User: The target is a STAS domain-containing protein, and the binder is an 88-residue minibinder.

Target sequence: MKIPILRLGNILLASIQVDLTDQDALEFQSDMLRMVTETDASGVVIDITALDVVDSFLAQTFNDIATMVQLLGAEVVLCGMQPAVAVTLVEMGRQLVGVETALNLDRGMEKINLRLKARQGSAPKEDRDDG

Starting binder sequence: SEEEAARKLLLFLLIAVENNGEIGEEKPEEEEEIFNLSKRFSPKVSKKTIQRLIDETKEKLEKSEDPEERHDLKTVIRILKRAKEEAN

A model of the two together, with the target as the first chain:
Amino acid sequence: MKIPILRLGNILLASIQVDLTDQDALEFQSDMLRMVTETDASGVVIDITALDVVDSFLAQTFNDIATMVQLLGAEVVLCGMQPAVAVTLVEMGRQLVGVETALNLDRGMEKINLRLKARQGSAPKEDRDDG
Amino acid sequence: SEEEAARKLLLFLLIAVENNGEIGEEKPEEEEEIFNLSKRFSPKVSKKTIQRLIDETKEKLEKSEDPEERHDLKTVIRILKRAKEEAN
Repeated sequence: MKIPILRLGNILLASIQVDLTDQDALEFQSDMLRMVTETDASGVVIDITALDVVDSFLAQTFNDIATMVQLLGAEVVLCGMQPAVAVTLVEMGRQLVGVETALNLDRGMEKINLRLKARQGSAPKEDRDDG
Repeated sequence: SEEEAARKLLLFLLIAVENNGEIGEEKPEEEEEIFNLSKRFSPKVSKKTIQRLIDETKEKLEKSEDPEERHDLKTVIRILKRAKEEAN
């Protein structure tokens, strides 16, 4: 099964509605990385509200996606993570360092937009060509 | 190692508390669940190291202007203090 990845401006959005087979998870990873590269996306939001449990393969896949997306220079937010899923992901994955989380999709979109806006407002650009 | 367990404890609490609700909602049963789940990591962490995690979280709280983040960070601190009381 293929997980659709929606483009909302410079943000990519995906919602995981069902448990993924190992093959589906690897396809999602490949699709996400391709989309980030092709669209030069600034942010990625992944909604996992529908996941009650995560096995070790899916946990590793989420860690790998997050790491690769961040290496490509995009911000990542995981939203809708239930506490029992959070324990599994943290226990298994040190690669979640720097990944933001949010209560739900609405809060996740809000968080990613705030982070992107903060980059525009506080990032040092070449300050002036007045000199 | 102890440092690894400390980082996992803090990371878990930050994630789990954020996903537990909004300002103005008290969910003591969910906070208790989060505290119980944190015991996957906290017995491996000394009182001194837990205190350092508390201090780091307070520093993040000082910098925060988001009321929901501030509420969440206060909850994390409360849980860490409880874990410190149970530590050796």

Every structure and effect discussed here comes from prediction, and none has been confirmed by experiment.

What happens with the binder replacements Glu65Ser and Glu68Tyr?

Advisor: The pair is computed to be favorable and becomes the working design. Position 65, in a loop, makes no lasting target contact with either side chain. In helix 4, Glu68 forms a salt bridge with the target's Arg107, whereas the uncharged Tyr68 only grazes that arginine. These contacts don't explain the gain, and neither replacement can be credited alone.

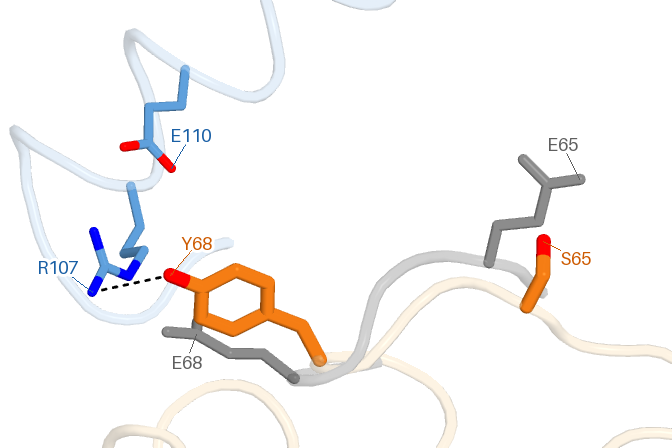
Glu68Tyr and Glu65Ser with the target's Arg107 and Glu110, showing old side chains in gray, new ones in orange and target residues in blue. Only one of the repeated predictions is pictured each time, with dashes for its possible hydrogen bonds; some don't hold up in repeat predictions, and the text doesn't count them.

User: What about Glu62Asp in the binder's helix 3?

Advisor: It is computed to be neutral, so Glu62 stays. Aspartate keeps the negative charge on a shorter side chain, and neither residue engages the target.

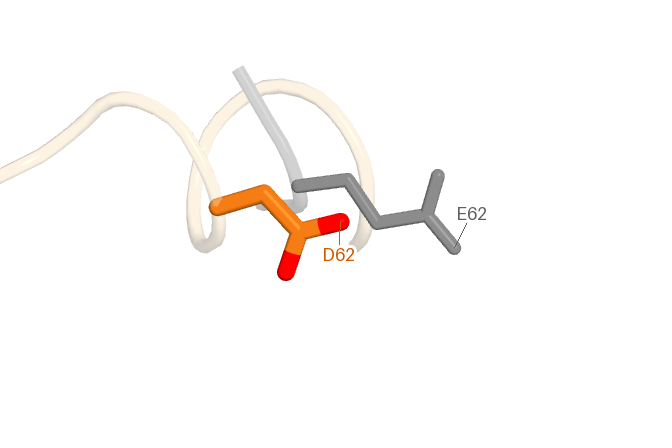
Glu62Asp, with no target residue close enough to draw.

User: How does Ile34Tyr in helix 2 fare?

Advisor: This replacement is computed to be unfavorable and is dropped. Both side chains rest against the target's Pro83, but in the variant the binder's Phe41 loses contact with the target's Val87. The larger tyrosine may shift how helix 2 sits against the target.

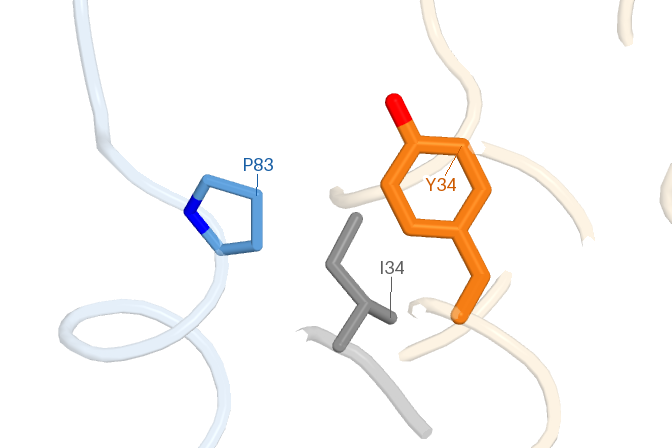
Ile34Tyr with the target's Pro83.

User: And Ala16Ile together with Glu18Met, in helix 1?

Advisor: That combination is computed to be strongly unfavorable, and the binder can no longer be placed reliably on the target. In the working design, which stands, Ala16 just reaches the target's Pro83 and Glu18 forms a salt bridge with the target's Lys111. Isoleucine may crowd the first site, and methionine cannot make the charge pair, but their shares of the loss are unknown.

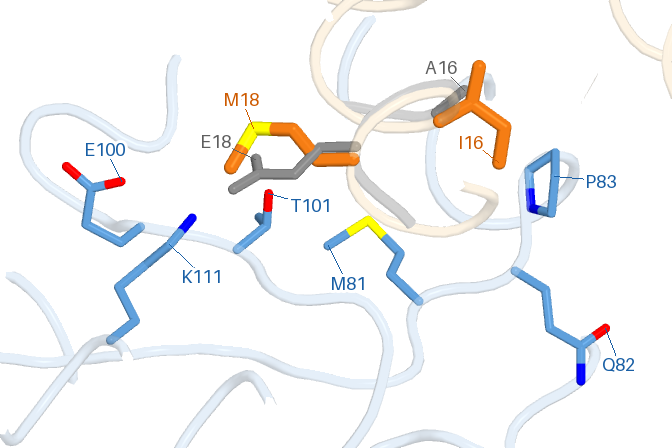
Glu18Met and Ala16Ile laid onto the earlier design's pose, with target residues including Met81, Pro83, Thr101 and Lys111.

User: What do Leu11Val and Phe12Ile do in the same helix?

Advisor: They are computed to be highly unfavorable, leaving the binder's position uncertain, and are discarded. Leu11 lies against the target's Val90, while Phe12 covers a nonpolar patch of Ala86, Val87 and Val90 on a target helix. Both new side chains are smaller and branch near the backbone, which suits a helix less well. Losing the broad ring is a plausible cause, though this pair doesn't isolate it.

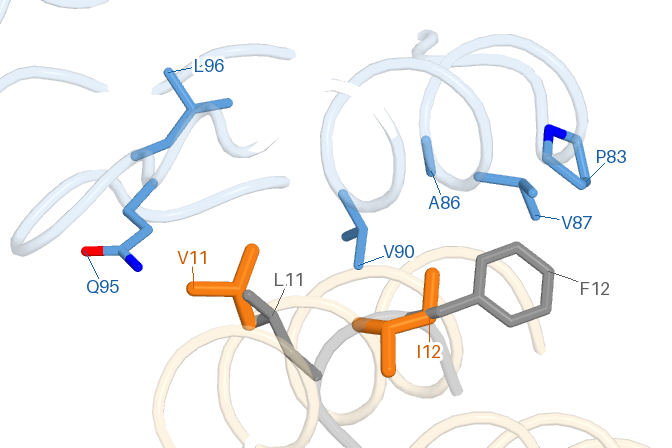
Phe12Ile and Leu11Val with target residues including Ala86, Val87 and Val90.

User: Suppose the binder takes Leu37Phe and Tyr68Val.

Advisor: The computed effect is neutral, and neither is kept. Leu37 touches the target's Pro83, and Phe37 extends that contact to Ala84 and Val87. The binder's Asn20 also gains contact with Pro83. Val68, like the tyrosine, only brushes the target's Arg107. The wider contact brings no net gain, although the two replacements could offset each other.

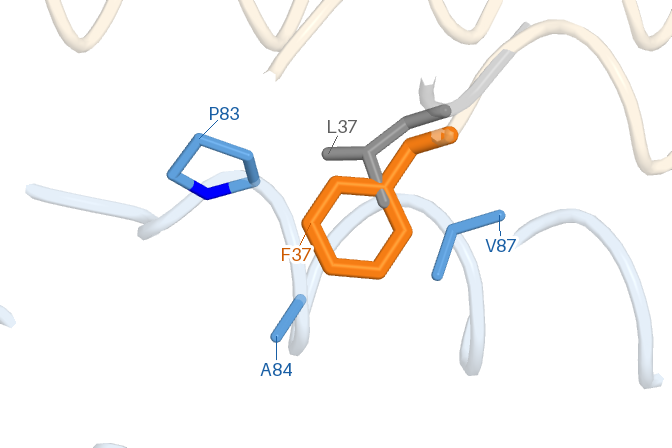
Leu37Phe with the target's Pro83, Ala84 and Val87.

User: What is the effect of Phe12Met alone?

Advisor: It is computed to be very unfavorable, with no dependable placement of the binder, so Phe12 stays. Methionine is also nonpolar, but it is narrower and more flexible. Together with the isoleucine variant, this suggests that the target's Ala86, Val87 and Val90 need a broad, rigid ring over them, and that hydrophobicity alone falls short.

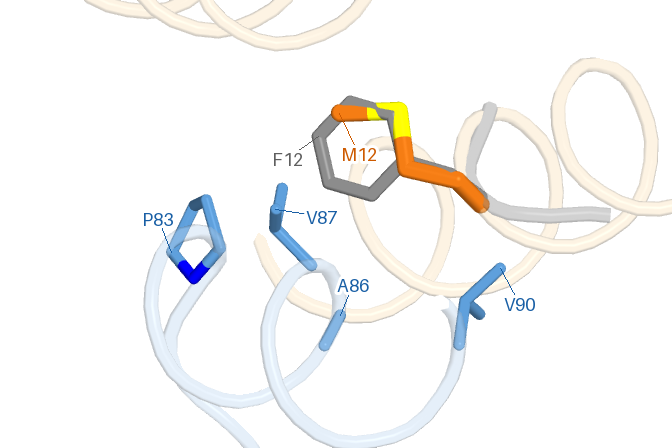
Phe12Met with the target's Pro83, Ala86, Val87 and Val90.

User: How about Glu18Gly?

Advisor: The variant is computed to be unfavorable and is set aside. The salt bridge to the target's Lys111 disappears, and Gly18 makes only a glancing contact with the target's Leu103. Elsewhere, the binder's Asn19 gains contact with the target's Met81, while its Phe41 loses Val87. Both variants that remove this acid do worse, so the charge pair probably matters, though glycine may also loosen helix 1.

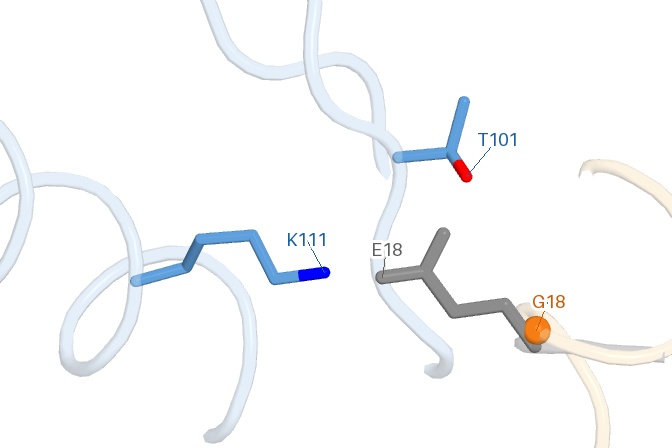
Glu18Gly with the target's Thr101 and Lys111.

User: What comes of Lys8Leu, also in helix 1?

Advisor: This one is computed to be sharply unfavorable, yielding no trustworthy model of the complex, and Lys8 is retained. The lysine lies along the target's Val90 and hydrogen-bonds to the backbone of the target's Glu91. Leucine offers a nonpolar surface but lacks both the reach and the amino group, so that polar anchor is likely important.

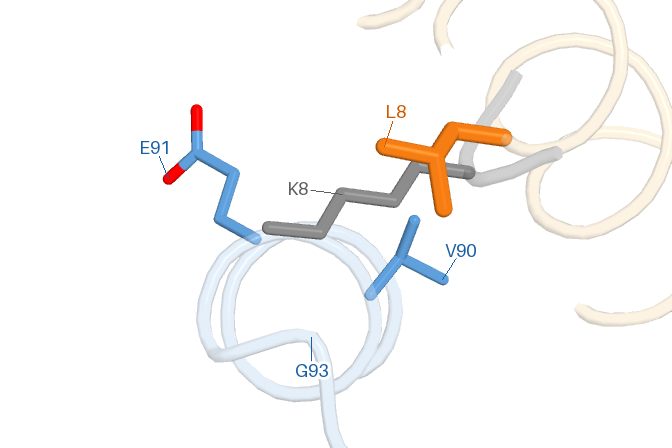
Lys8Leu with the target's Val90, Glu91 and Gly93.

User: And Glu30Met in helix 2?

Advisor: Computed to be favorable, it joins the working design. Glu30 has no persistent target contact, whereas Met30 settles against the target's Pro83. The binder's Asn19 also gains hydrogen bonds to the target's Gly80 backbone and Thr101, along with contact with Met81. A nonpolar chain of moderate bulk seems to suit the proline ring and may help seat the neighboring polar contacts.

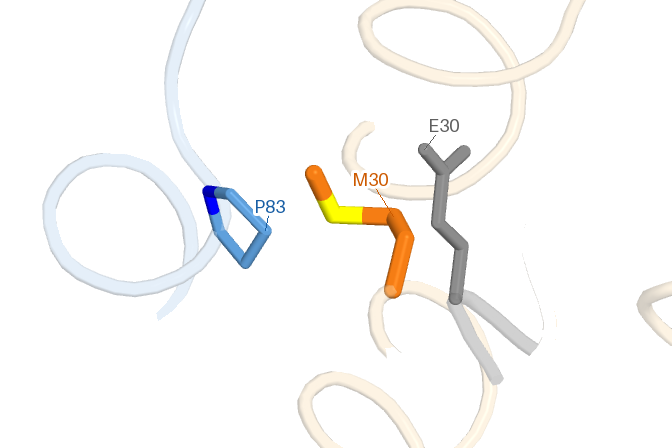
Glu30Met with the target's Pro83.

User: What does Met30Phe do at that position?

Advisor: It is computed to be strongly unfavorable, so methionine remains. Phe30 still meets the target's Pro83, but the binder loses the hydrogen bonds from Asn19 to the target's Thr101 and from Asn20 to the target's Met81 backbone. Its Glu22 also leaves the target's Leu103. The rigid ring may be too bulky here, pushing that stretch of the binder away.

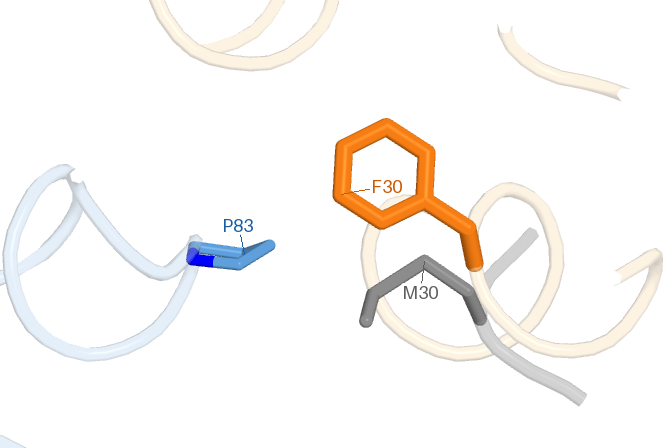
Met30Phe with the target's Pro83.

User: How does Gly21Leu, in the loop after helix 1, turn out?

Advisor: The replacement is computed to be favorable and is carried forward. Leucine, like glycine, only skims the target's Leu103, and the binder's Leu37 loses its contact with the target's Val87. The contacts don't account for the improvement. Leucine might restrict the loop's motion, but that is conjecture.

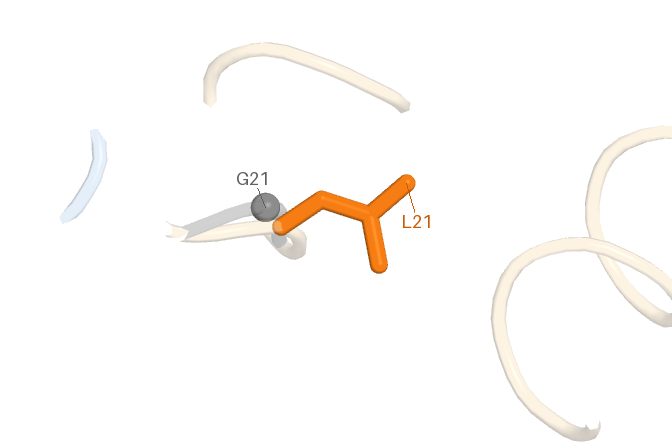
Gly21Leu, with no target residue near enough to be shown.

User: What about Met30Leu?

Advisor: Leucine is computed to be about as good as methionine, and the working design keeps Met30. Both lie against the target's Pro83. Given the glutamate and phenylalanine results, this site appears to prefer a medium-sized aliphatic side chain, with no particular need for sulfur.

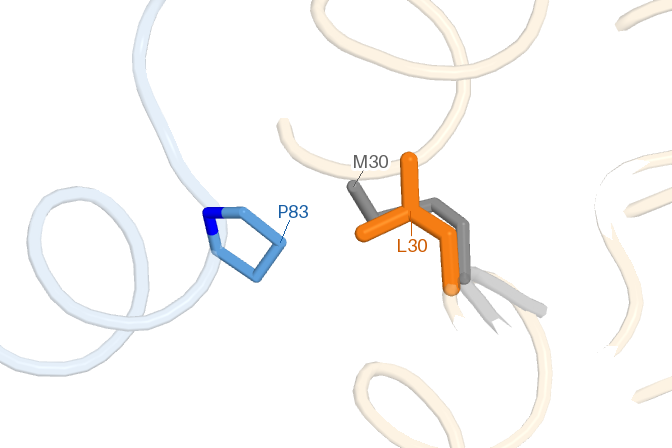
Met30Leu with the target's Pro83.

User: What happens when Leu11Gln is paired with Glu62Asp?

Advisor: Together they are computed to be neutral and are not adopted. Gln11 preserves the leucine's contact with the target's Val90 and also reaches the target's Gln95, while position 62 stays clear of the interface. Position 11 therefore seems to tolerate a polar tip, perhaps because glutamine's carbon chain can still lie against the valine.

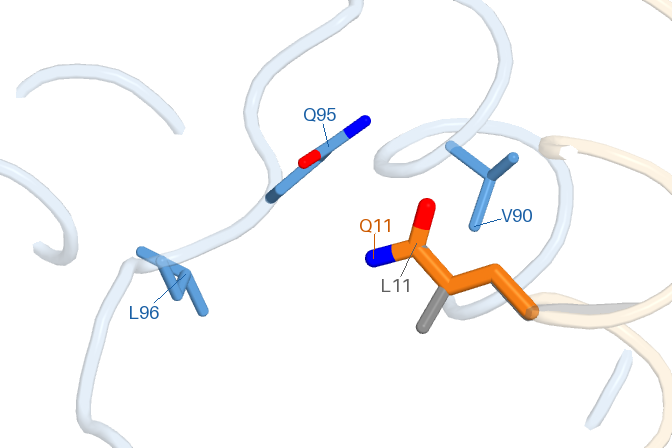
Leu11Gln with the target's Val90, Gln95 and Leu96.

User: And Pro43Gly with Glu62Asp?

Advisor: This variant is also computed to be neutral, leaving the working design as it is. Neither position 43, in helix 2, nor position 62 holds a target contact before or after. The binder's Phe12 loses its contact with the target's Val90, without an evident penalty.

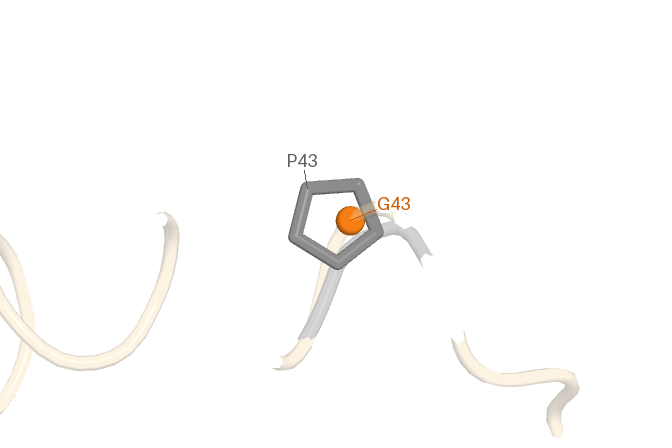
Pro43Gly, with no target residue within drawing range.

User: How do Leu11Gln and Ile79Leu fare together?

Advisor: They are computed to make little difference, so neither is kept. Gln11 again takes over the leucine's contact with the target's Val90. Position 79, in helix 4, doesn't engage the target with either side chain. The result supports the idea that position 11 need not be strictly nonpolar.

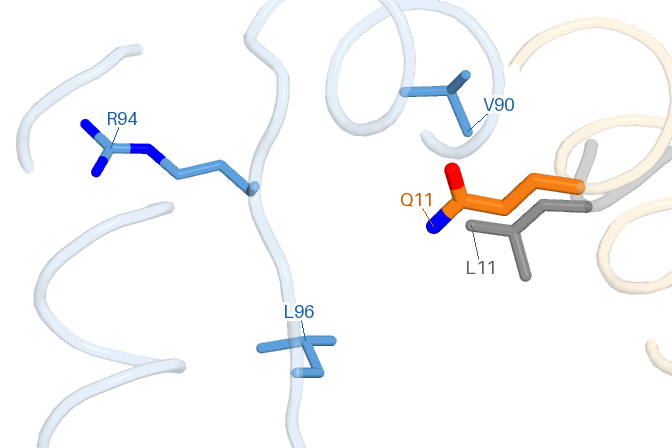
Leu11Gln with the target's Val90, Arg94 and Leu96.

User: What about Tyr68Glu with Thr75Ile, both in helix 4?

Advisor: The pair is computed to be unfavorable and is dropped. Tyr68, which by now rests against the target's Arg107, gives way to a glutamate that restores the salt bridge. Position 75 makes no regular target contact either way.

Elsewhere, the binder's Glu18 loses its hydrogen bond to the target's Thr101. Its Asn19 gives up hydrogen bonds to the backbone of the target's Gly80 and Met81 and forms one to the Ala102 backbone. That rearrangement may cost more than the salt bridge returns, though it can't be assigned to either replacement.

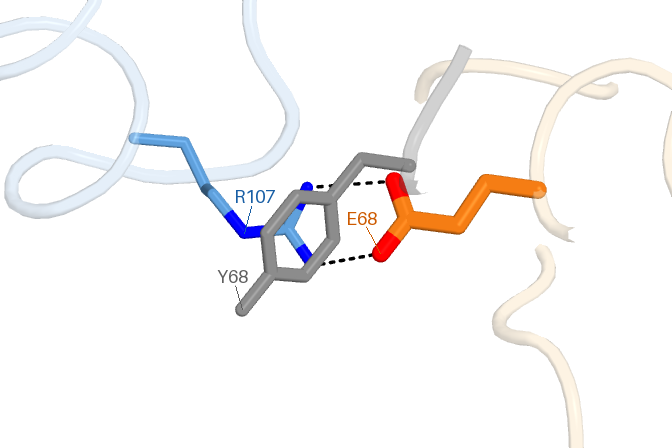
Tyr68Glu with the target's Arg107.

User: How does Glu62Asp do by itself on the present working design?

Advisor: Once again it is computed to be neutral, and Glu62 stays. Neither acid reaches the target, so side-chain length probably matters little here.

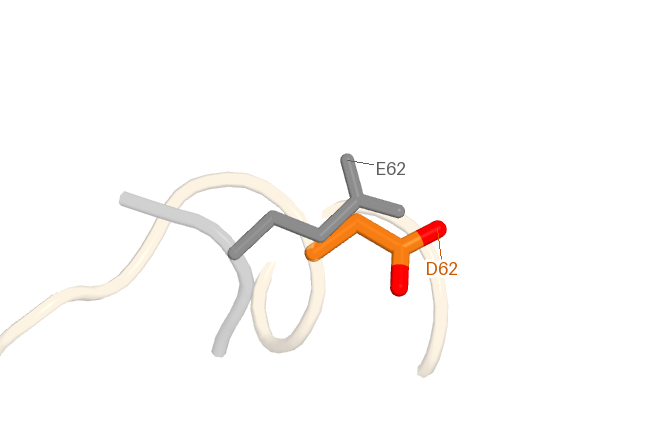
Glu62Asp, with no target residue close enough to appear.

User: And Ser1Gly at the binder's N-terminus?

Advisor: Its computed effect is negligible, and Ser1 is retained. This loop position forms no stable contact with the target as either serine or glycine.

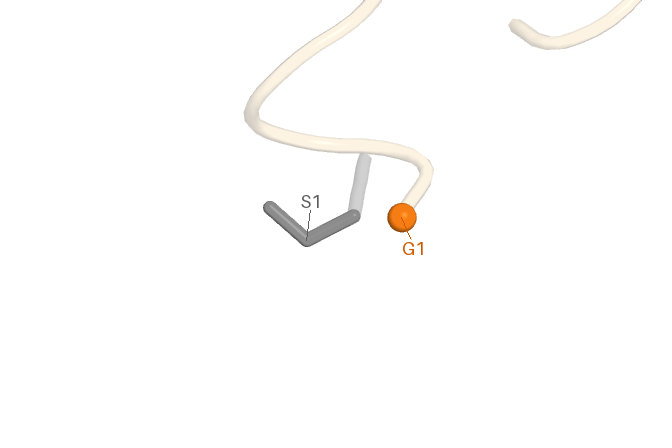
Ser1Gly, with no target residue near enough to draw.

User: Which design is best overall?

Advisor: It is the working design carrying Gly21Leu, Glu30Met, Glu65Ser and Glu68Tyr. It is computed to be far more favorable than the starting binder, and its interface is predicted with confidence.

Final binder sequence: SEEEAARKLLLFLLIAVENNLEIGEEKPEMEEEIFNLSKRFSPKVSKKTIQRLIDETKEKLEKSSDPYERHDLKTVIRILKRAKEEAN

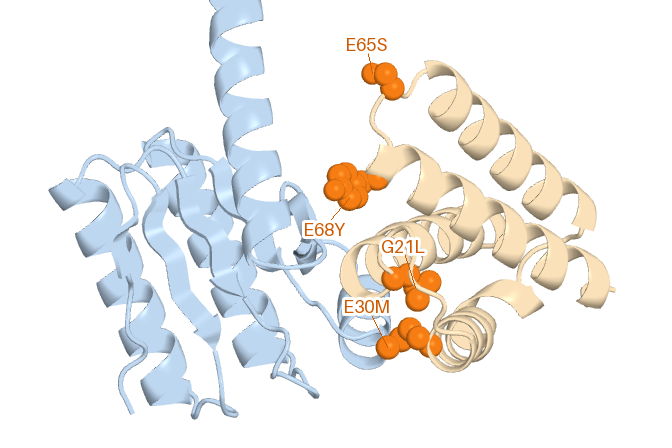
The whole final complex, with the target in pale blue, the binder in pale orange and side chains that differ from the start as orange spheres.

User: What does this target want from a binder?

Advisor: The predictions favor nonpolar cover for the target helix running from Pro83 to Glu91, flanked by polar anchors. On the binder, that means an aromatic ring at position 12 over the target's Ala86, Val87 and Val90, and a lysine at position 8 reaching the target's Glu91 backbone. Position 11 accepts leucine or glutamine. The binder's Phe41 adds cover and its Arg40 pairs with Glu91, though neither is varied.

Around the target's Pro83, the predictions favor medium-sized aliphatic side chains: methionine or leucine at binder position 30 and isoleucine at 34. They also favor an acid at position 18 facing the target's Lys111, and designs that preserve the hydrogen bonds from the binder's Asn19 and Asn20 to the target's Gly80, Met81 and Thr101. Leucine is preferred to glycine at binder position 21, for unclear reasons.

The replacements to avoid, by these predictions, are those that remove the ring at binder position 12, the lysine at 8 or the acid at 18, or that put bulky aromatics at 30 or 34. A salt bridge from position 68 to the target's Arg107 appears dispensable, since both comparisons favor the design with tyrosine there, although each includes a second replacement.